# Redesigning a minibinder for a Flavobacteriales pyrophosphokinase

The target is 2-amino-4-hydroxy-6-hydroxymethyldihydropteridine pyrophosphokinase from a Flavobacteriales bacterium.

Target sequence: MVERLKGEIILALGSNLGNREENLSNSISLIGKKIGEVTKISKYFENDPVGFDSKNKFINLCIKVETTKKPLEILKELKSIEKSLGRIWTNKEYEDRPLDIDIILFNDFIMTSEDLIIPHPRYTSRPFVLVPMCGIGDYIDPKVFLTCKQLLK

Starting binder: MEEVRRLAEEAARIFAESDPKERARKAVEFLAENAKKLGLPMIEVLQREKNRRIYVARDEDGEPLVVFDIRVEDGKAKVEVEEREEEQ

The predicted pose of the binder on its target:
């Protein structure tokens, strides 16, 4: 019998279409049902358009999830969740997606497959990921050995 | 075993020869990219010291099959490779 992998995942969620808060809340509920126990939820991070008329403003947050599922299995479930919420919001006003979910960290693992790269390859340059992520913990990037707060500098 | 040891030795050379600020990243990137070709797509960072890294390479099911102990002593690379779940 194969021993189950136990993981703590950091996910980054974003929404810029429709009822952004409802999209995020619904996605967190589905993650809790399909992937694992959501143990931490960050505050929202929002870009305020001062002097701009922006149709693509995002609300972002990060969550911590405890799971026994494998990384590629998790990716498949997350894509299913994105697709299901995308159908709910097939409004022709916008072609943006109502929900984006990225895997940022999985334990202290480094994974480089064609379908999935962990740590996420671009999160270190994204304040909209780093700020909410730091809000739920000062996690260490296992590849560069820097804390979340250090990466914000 | 020969392929795993060769990867470990190359990762150790990269670690020892790289700029201190980049050595861990470059070594683990090399190890992760090449170990996946041997059926070990997940690299767990078990220990992080300035001049030493311990990595556990896992298969797709998460089984910990290889331990890499990479260190720099007096500017020289040193590596030990250990296979896990060996028969006693």
């Amino acid at each position: 019998m194969v021993e189950r992998l136990k993981g703590e995942i950091i996910l980054a969620l974003g929404s810029n279409l429709g009822n952004r808060e409802e999209n995020l809340s619904n996605s967190i509920s589905l993650i809790g049902k399909k992937i694992g126990e959501v143990t931490k939820i960050s505050k929202y991070f929002e870009n305020d358009p001062v002097g701009f008329d922006s149709k693509n403003k995002f609300i972002n947050l990060c969550i911590k999830v405890e799971t026994t599922k494998k990384p590629l299995e998790i990716l498949k479930e997350l894509k299913s969740i994105e697709k299901s919420l995308g159908r709910i919001w097939t409004n022709k006003e916008y072609e943006d997606r109502p929900l984006d979910i990225d895997i940022i960290l999985f334990n202290d693992f480094i994974m480089t497959s064609e379908d999935l790269i962990i740590p996420h390859p671009r999160y270190t340059s994204r304040p909209f990921v780093l700020v909410p992520m730091c809000g739920i913990g000062d996690y260490i990037d296992p590849k560069v050995f820097l804390t979340c707060k250090q990466l914000l500098k | 075993m020969e392929e795993v040891r060769r990867l470990a030795e190359e990762a150790a050379r990269i670690f020892a020869e790289s700029d201190p600020k980049e050595r861990a990243r470059k070594a683990v990137e090399f190890l992760a990219e090449n170990a996946k070709k041997l059926g070990l797509p997940m690299i767990e960072v078990l220990q992080r010291e300035k001049n030493r890294r311990i990595y556990v390479a896992r298969d797709e099911d998460g089984e910990p099959l290889v331990v890499f102990d990479i260190r720099v002593e007096d500017g020289k690379a040193k590596v030990e490779v250990e296979e896990r779940e060996e028969e006693q």

Every structure and outcome here comes from comparing computer predictions, and none has been measured.

Round 1. Swapping the binder's Arg25→Asn and Arg48→Glu is predicted to make it bind worse. In the starting design, our first reference, Arg25 rests against the target's Lys143 and Val144, while Arg48 forms a salt bridge with target Asp108 and leans on Phe145. The variant cannot be placed reliably on the target. Glutamate would put a negative charge beside Asp108, a plausible problem, though the shorter Asn25 may also contribute.

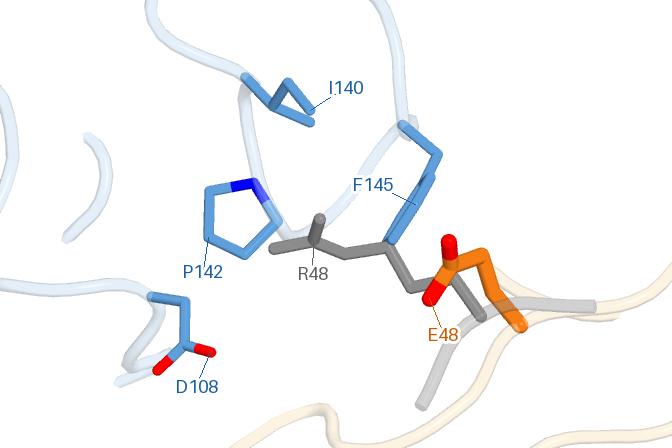
Arg48→Glu near target Asp108 and Phe145, with the old side chain in gray, the new one in orange and target residues in blue. Only one of the repeated predictions is pictured each time, with dashes for its possible hydrogen bonds; the description keeps to bonds found in a majority of the models.

Round 2. As for Val28→Arg with Ile43→Val, the binder ends up binding far worse in the prediction. Val28, on the binder's second helix, sits against the target's Ile110 and Lys143, and Ile43, on its first strand, makes a backbone hydrogen bond with Ile110. No dependable complex emerges after the swaps. A long, positive arginine may fit badly between a greasy side chain and a lysine, but its effect cannot be separated from that of Val43.

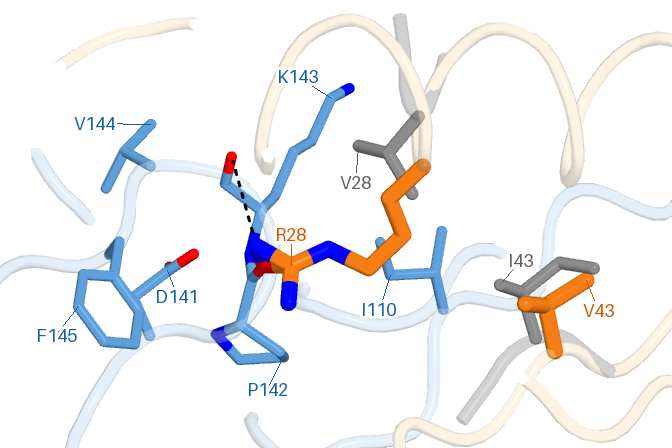
Val28→Arg and Ile43→Val, with target Ile110 and Lys143 among the residues shown.

Round 3. Gly62→Met comes out as a predicted improvement. The glycine, in a binder loop, has no lasting contact with the target, whereas methionine reaches the target's Leu5, Lys70, Pro71 and Phe106. Its flexible, nonpolar side chain probably helps by covering a largely hydrophobic patch that glycine leaves unused. This design becomes the reference.

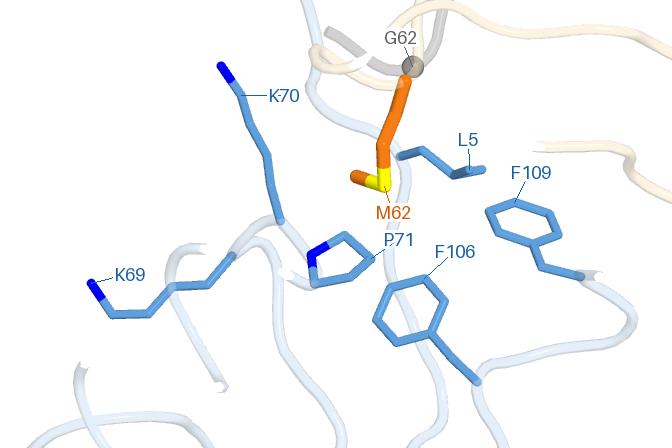
Gly62→Met beside target Leu5, Lys70, Pro71 and Phe106.

Round 4. With Glu44→Val installed, the binder is expected to prove far inferior. Both side chains lie against the target's Phe109, so the contact changes are elsewhere. Binder Pro41 gains a backbone hydrogen bond with Thr112, but Val45 loses its own with Asp108, Arg58 leaves Phe109 and Met62 leaves Phe106. The first strand and its neighbors seem to settle differently in this design, at a net cost. Glu44 stays.

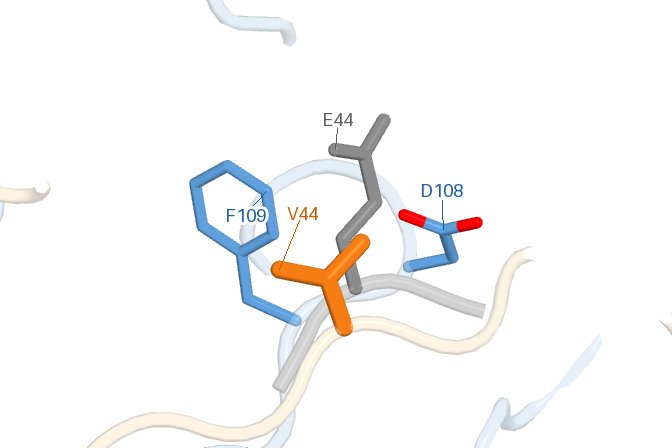
Glu44→Val next to target Asp108 and Phe109.

Round 5. With Ala32→Ser and Met62→Gln, the modelled association with the target seems to deteriorate. Serine, like alanine, only grazes the target's Ile110 and Thr112. Glutamine gives up methionine's close fit against Leu5, Lys70, Pro71 and Phe106, and merely brushes Lys70, Pro71 and Phe109. New contacts from binder Ala24 and Val45 to Phe145 do not compensate. A polar amide on a hydrophobic patch is the likelier culprit, although neither swap is tested alone.

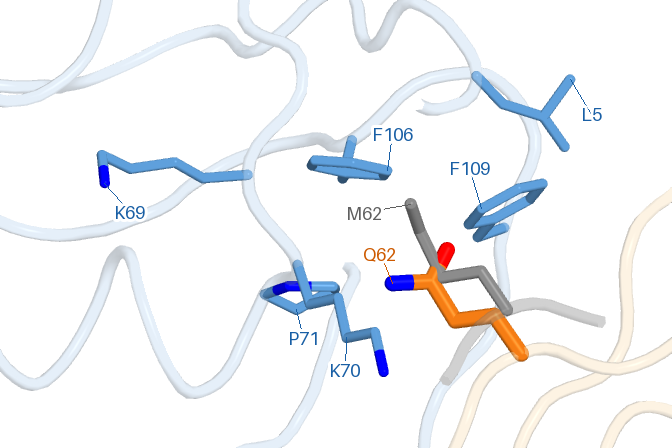
Met62→Gln among target Leu5, Lys70, Pro71, Phe106 and Phe109.

Round 6. Glu29→Arg and Glu44→Tyr together make the predicted binding far worse. In the reference, Glu29 lies against the target's Lys143 and Glu44 against Phe109, but the variant finds no convincing position on the target. Arginine would face a like charge at Lys143, and tyrosine may be too bulky beside Phe109. Either could account for the result.

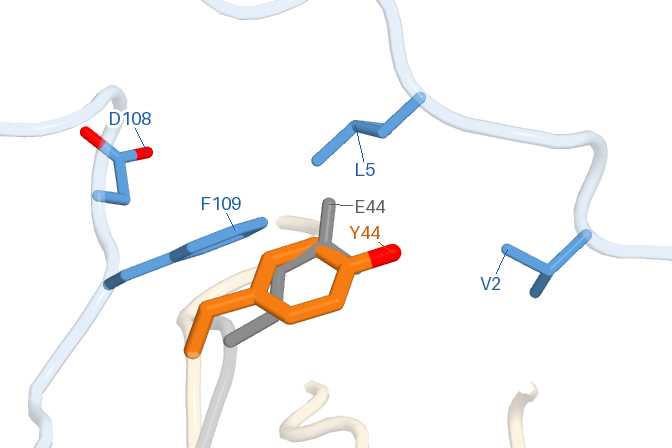
Glu44→Tyr with target Val2, Leu5, Asp108 and Phe109.

Round 7. As for Val45→Phe, the binder ends up with weaker predicted binding. Position 45 keeps its backbone hydrogen bond with the target's Asp108, and the new ring adds a contact with Phe145. Meanwhile, the binder's Arg48 loses its salt bridge to Asp108. The ring may crowd the arginine, so that an appealing aromatic contact comes at the price of an existing charge pair.

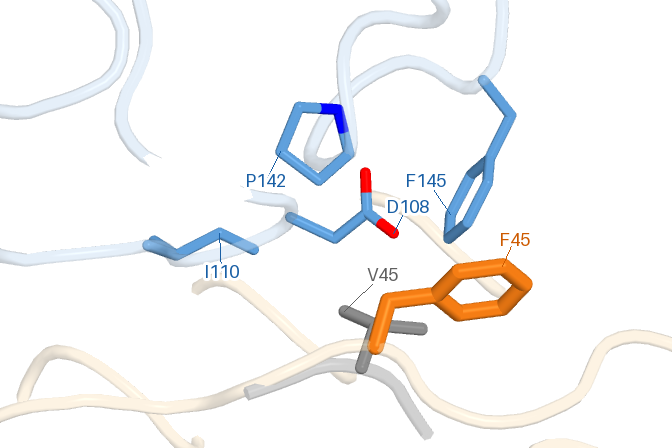
Val45→Phe near target Asp108, Pro142 and Phe145.

Round 8. The predicted verdict on Met42→His with Ile43→Val is a large setback. Met42 nestles against the target's Pro71 and Phe109, right beside the backbone bond from Ile43 to Ile110. The variant's placement is too uncertain to read contacts from. Histidine is more polar than methionine and may suit that surface poorly, but Val43 is also present, as it was in round 2.

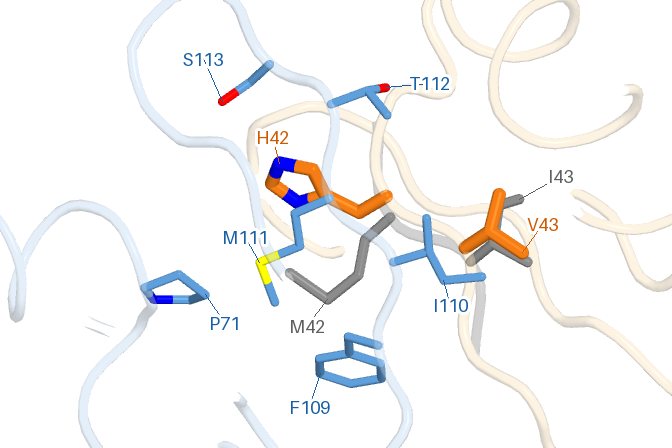
Met42→His and Ile43→Val facing target Pro71, Phe109, Ile110 and Met111.

Round 9. With Arg25→Tyr and Asp61→Tyr in place, the design is predicted to be an inferior binder. Tyr25 touches the target's Lys143 as well as Val144, which Arg25 already reaches, and binder Arg48 picks up Ile140. In the loop, however, Asp61's close contact and salt bridge with target Lys70 give way to a glancing touch from tyrosine. Losing that pairing plausibly outweighs the extra packing.

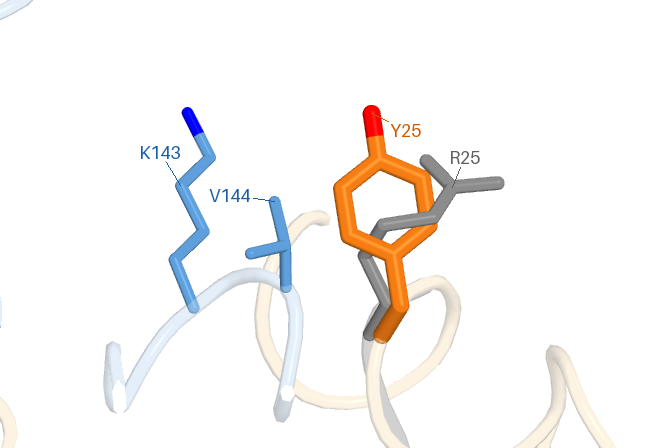
Arg25→Tyr beside target Lys143 and Val144.

Round 10. With Pro41→Tyr and Arg48→Lys, the computed association seems to weaken. Pro41 only skims the target's Ile110, Met111 and Thr112, while Tyr41 makes a backbone hydrogen bond with Thr112. Lys48 keeps arginine's salt bridge to Asp108 and its contact with Phe145, and binder Met42 gains Met111. These contacts do not explain the decline, and the reference is unchanged.

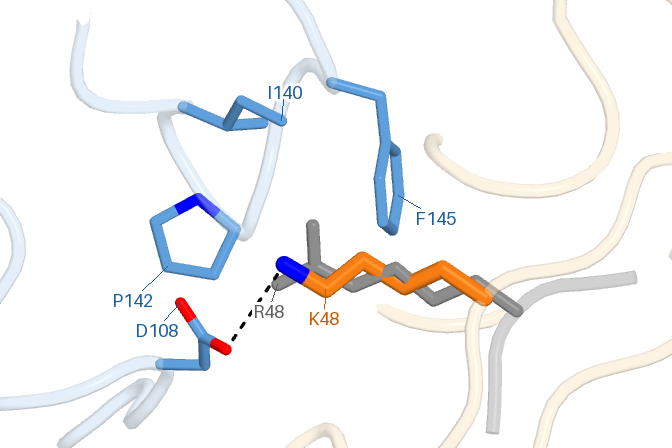
Arg48→Lys with target Asp108, Ile140, Pro142 and Phe145.

Round 11. Ala32→Val and Ala57→Gly are predicted to make the binder hold the target better. Where Ala32 hardly reaches the target's Ile110 and Thr112, valine sits firmly against Ile110. Position 57, on the second strand, makes no consistent target contact either way, and binder Ala24 and Val45 gain Phe145. Filling a small hydrophobic gap is the simplest explanation, though Gly57 could act indirectly. Both swaps join the reference.

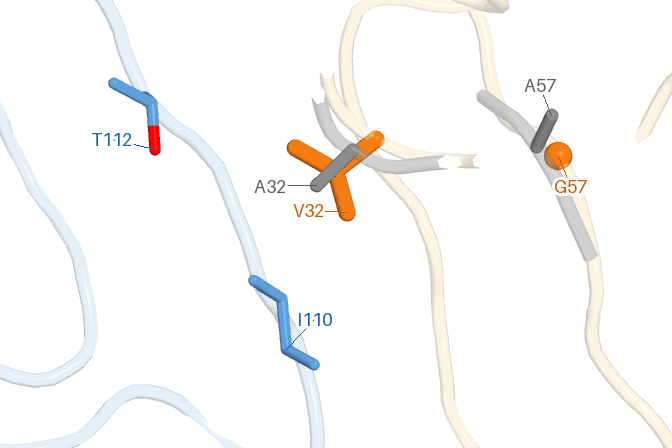
Ala32→Val and Ala57→Gly, shown with target Ile110 and Thr112.

Round 12. As for Arg53→Lys with Asp61→Asn, the binder is expected to bind about as well as before. Arg53's faint touch on the target's Phe145 disappears. Asn61 trades the salt bridge with target Lys70 for a hydrogen bond and close packing against the same lysine. A neutral polar partner therefore appears to serve about as well as an acid here. Neither swap is carried forward.

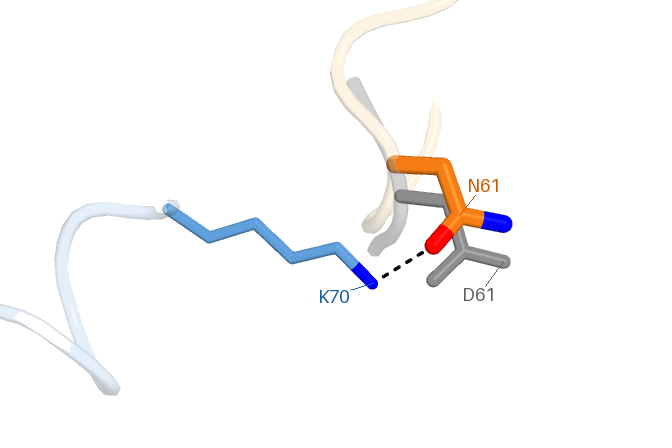
Asp61→Asn next to target Lys70.

Round 13. Met42→Tyr with Ala77→Pro amounts to a predicted improvement. Tyrosine keeps methionine's contacts with the target's Pro71 and Phe109 and adds Met111. Binder Val32 also reaches Met111 and Met62 reaches Phe109, although Ala24 loses Phe145. A broad aromatic ring probably covers this nonpolar surface well. Position 77, on the fourth strand, stays clear of the target, but an indirect contribution from proline remains possible. The reference takes both swaps.

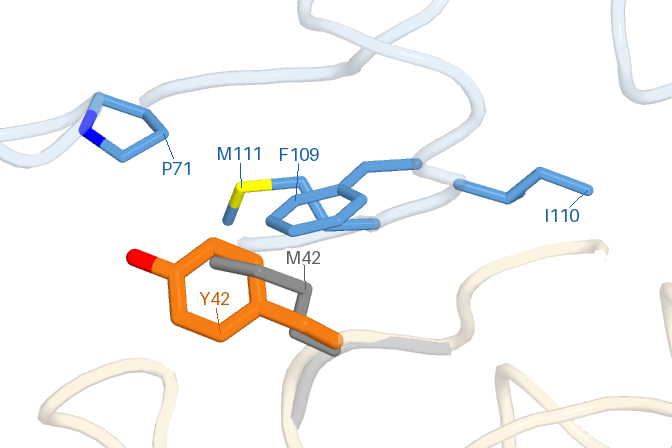
Met42→Tyr against target Pro71, Phe109 and Met111.

Round 14. With Glu44→Asn and Met62→Val installed, the prediction is for a far inferior binder. The reference has Glu44 on the target's Phe109, and Met62 spanning Leu5, Lys70, Phe106 and Phe109. No trustworthy arrangement emerges for the variant. Valine is hydrophobic but may be too short to stand in for methionine, and the change at position 44 could matter just as much.

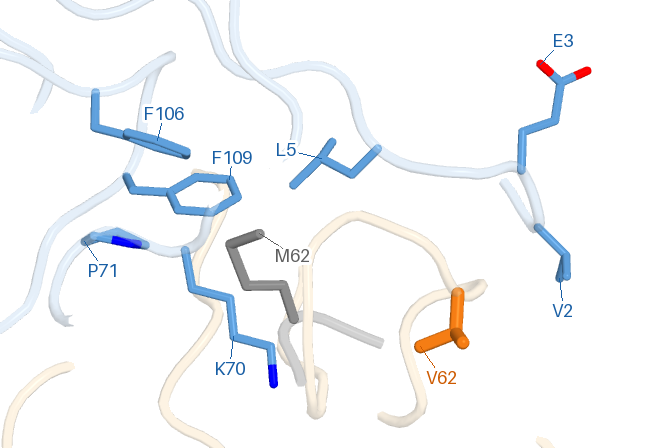
Met62→Val laid onto the earlier design's pose, near target Leu5, Lys70, Phe106 and Phe109.

Round 15. With Val45→Tyr and Asp61→Glu, the predicted association seems to hold. Tyr45 retains the backbone bond to the target's Asp108 and the contact with Pro142, and adds packing against Asp108 and Phe145. Binder Glu44 also gains Asp108. Glu61 preserves the salt bridge to Lys70 but sits less closely against it. The changes may offset each other or simply matter little, and the reference stays as it is.

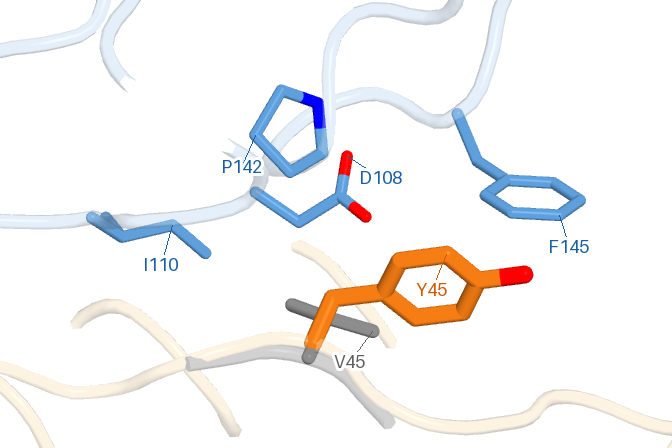
Val45→Tyr beside target Asp108, Pro142 and Phe145.

Round 16. Lys21→Tyr and Ile43→Val make the binder's predicted grip weaker. Position 21, in a loop, has no regular contact with the target before or after, and Val43 keeps the backbone hydrogen bond to target Ile110. The contacts offer no explanation. Every variant carrying Val43 has fared worse, which hints that isoleucine's extra carbon matters, but each has also carried another swap.

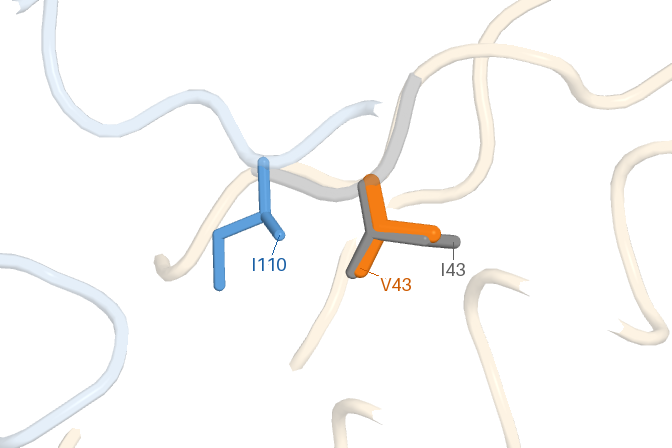
Ile43→Val next to target Ile110.

Round 17. As for Glu44→Val with Arg58→Tyr, the binder ends up binding better in the model. Val44 touches the target's Asp108 as well as Phe109, and Tyr58 takes over arginine's place against Phe109. Binder Val32 gains Thr112, and the backbone of Glu60 forms a hydrogen bond with Lys70. In exchange, Val28 leaves Ile110, and Val45 loses both Pro142 and its backbone bond to Asp108. Glu44→Val alone was a large setback in round 4, so its effect probably depends on its surroundings. Replacing Glu44 and Arg58 together may avoid leaving an unpartnered charge by Phe109, though Tyr58 alone or the swaps adopted since could also explain the difference. Both swaps are kept.

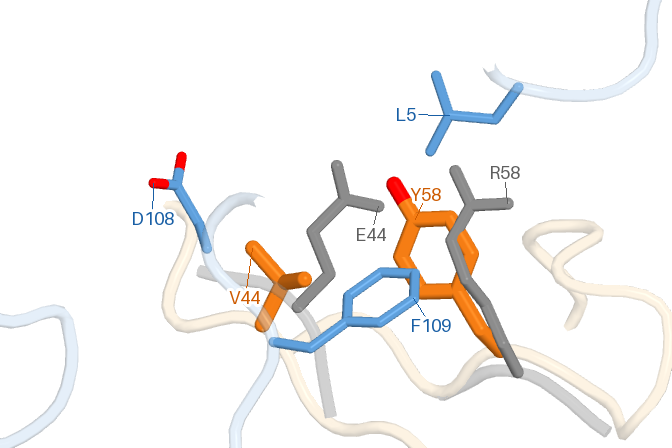
Glu44→Val and Arg58→Tyr around target Leu5, Asp108 and Phe109.

That last reference is the best design overall, with a confidently modelled interface and far better predicted binding than the start. It carries Ala32→Val, Met42→Tyr, Glu44→Val, Ala57→Gly, Arg58→Tyr, Gly62→Met and Ala77→Pro.

Final binder: MEEVRRLAEEAARIFAESDPKERARKAVEFLVENAKKLGLPYIVVLQREKNRRIYVGYDEDMEPLVVFDIRVEDGKPKVEVEEREEEQ

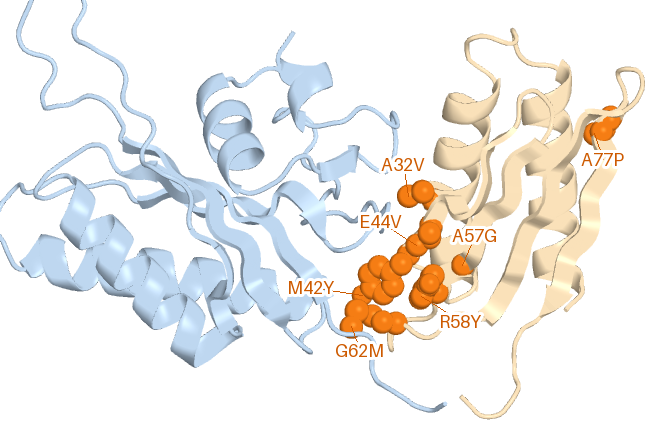
The final complex, with the target in pale blue, the binder in pale orange and side chains that differ from the start as orange spheres.

So what does this target want? The predictions favor nonpolar and aromatic side chains around its Phe109, supplied by the binder's Tyr42, Val44, Tyr58 and Met62. Position 62 does best with a long, flexible hydrophobe that also reaches Lys70 and Phe106, and methionine there is the only gain traced to a single swap. Position 42 appears to suit an aromatic ring spanning Pro71, Phe109 and Met111, and position 32 a compact hydrophobe against Ile110, Met111 and Thr112. Valine at 44 is favored only in the later design, alongside Tyr58.

Polar contacts frame this core. Binder Ile43 bonds backbone to backbone with target Ile110, and Lys36 bonds to the backbone of Thr112. The target's lysines are best met with acids or hydrogen bond acceptors: Glu29 pairs with Lys143, while Asp61 and the backbone of Glu60 engage Lys70, where asparagine or glutamate at 61 also seems tolerable. Binder Val45 and Arg48 cover Phe145.

The predictions disfavor phenylalanine at 45 and, in the earlier design, changing Glu44 to valine alone. Paired swaps also argue, less firmly, against arginine at 28 or 29 near Lys143, glutamate at 48 near Asp108, histidine at 42, valine at 43, tyrosine or asparagine at 44, tyrosine at 61, and a short or polar residue at 62.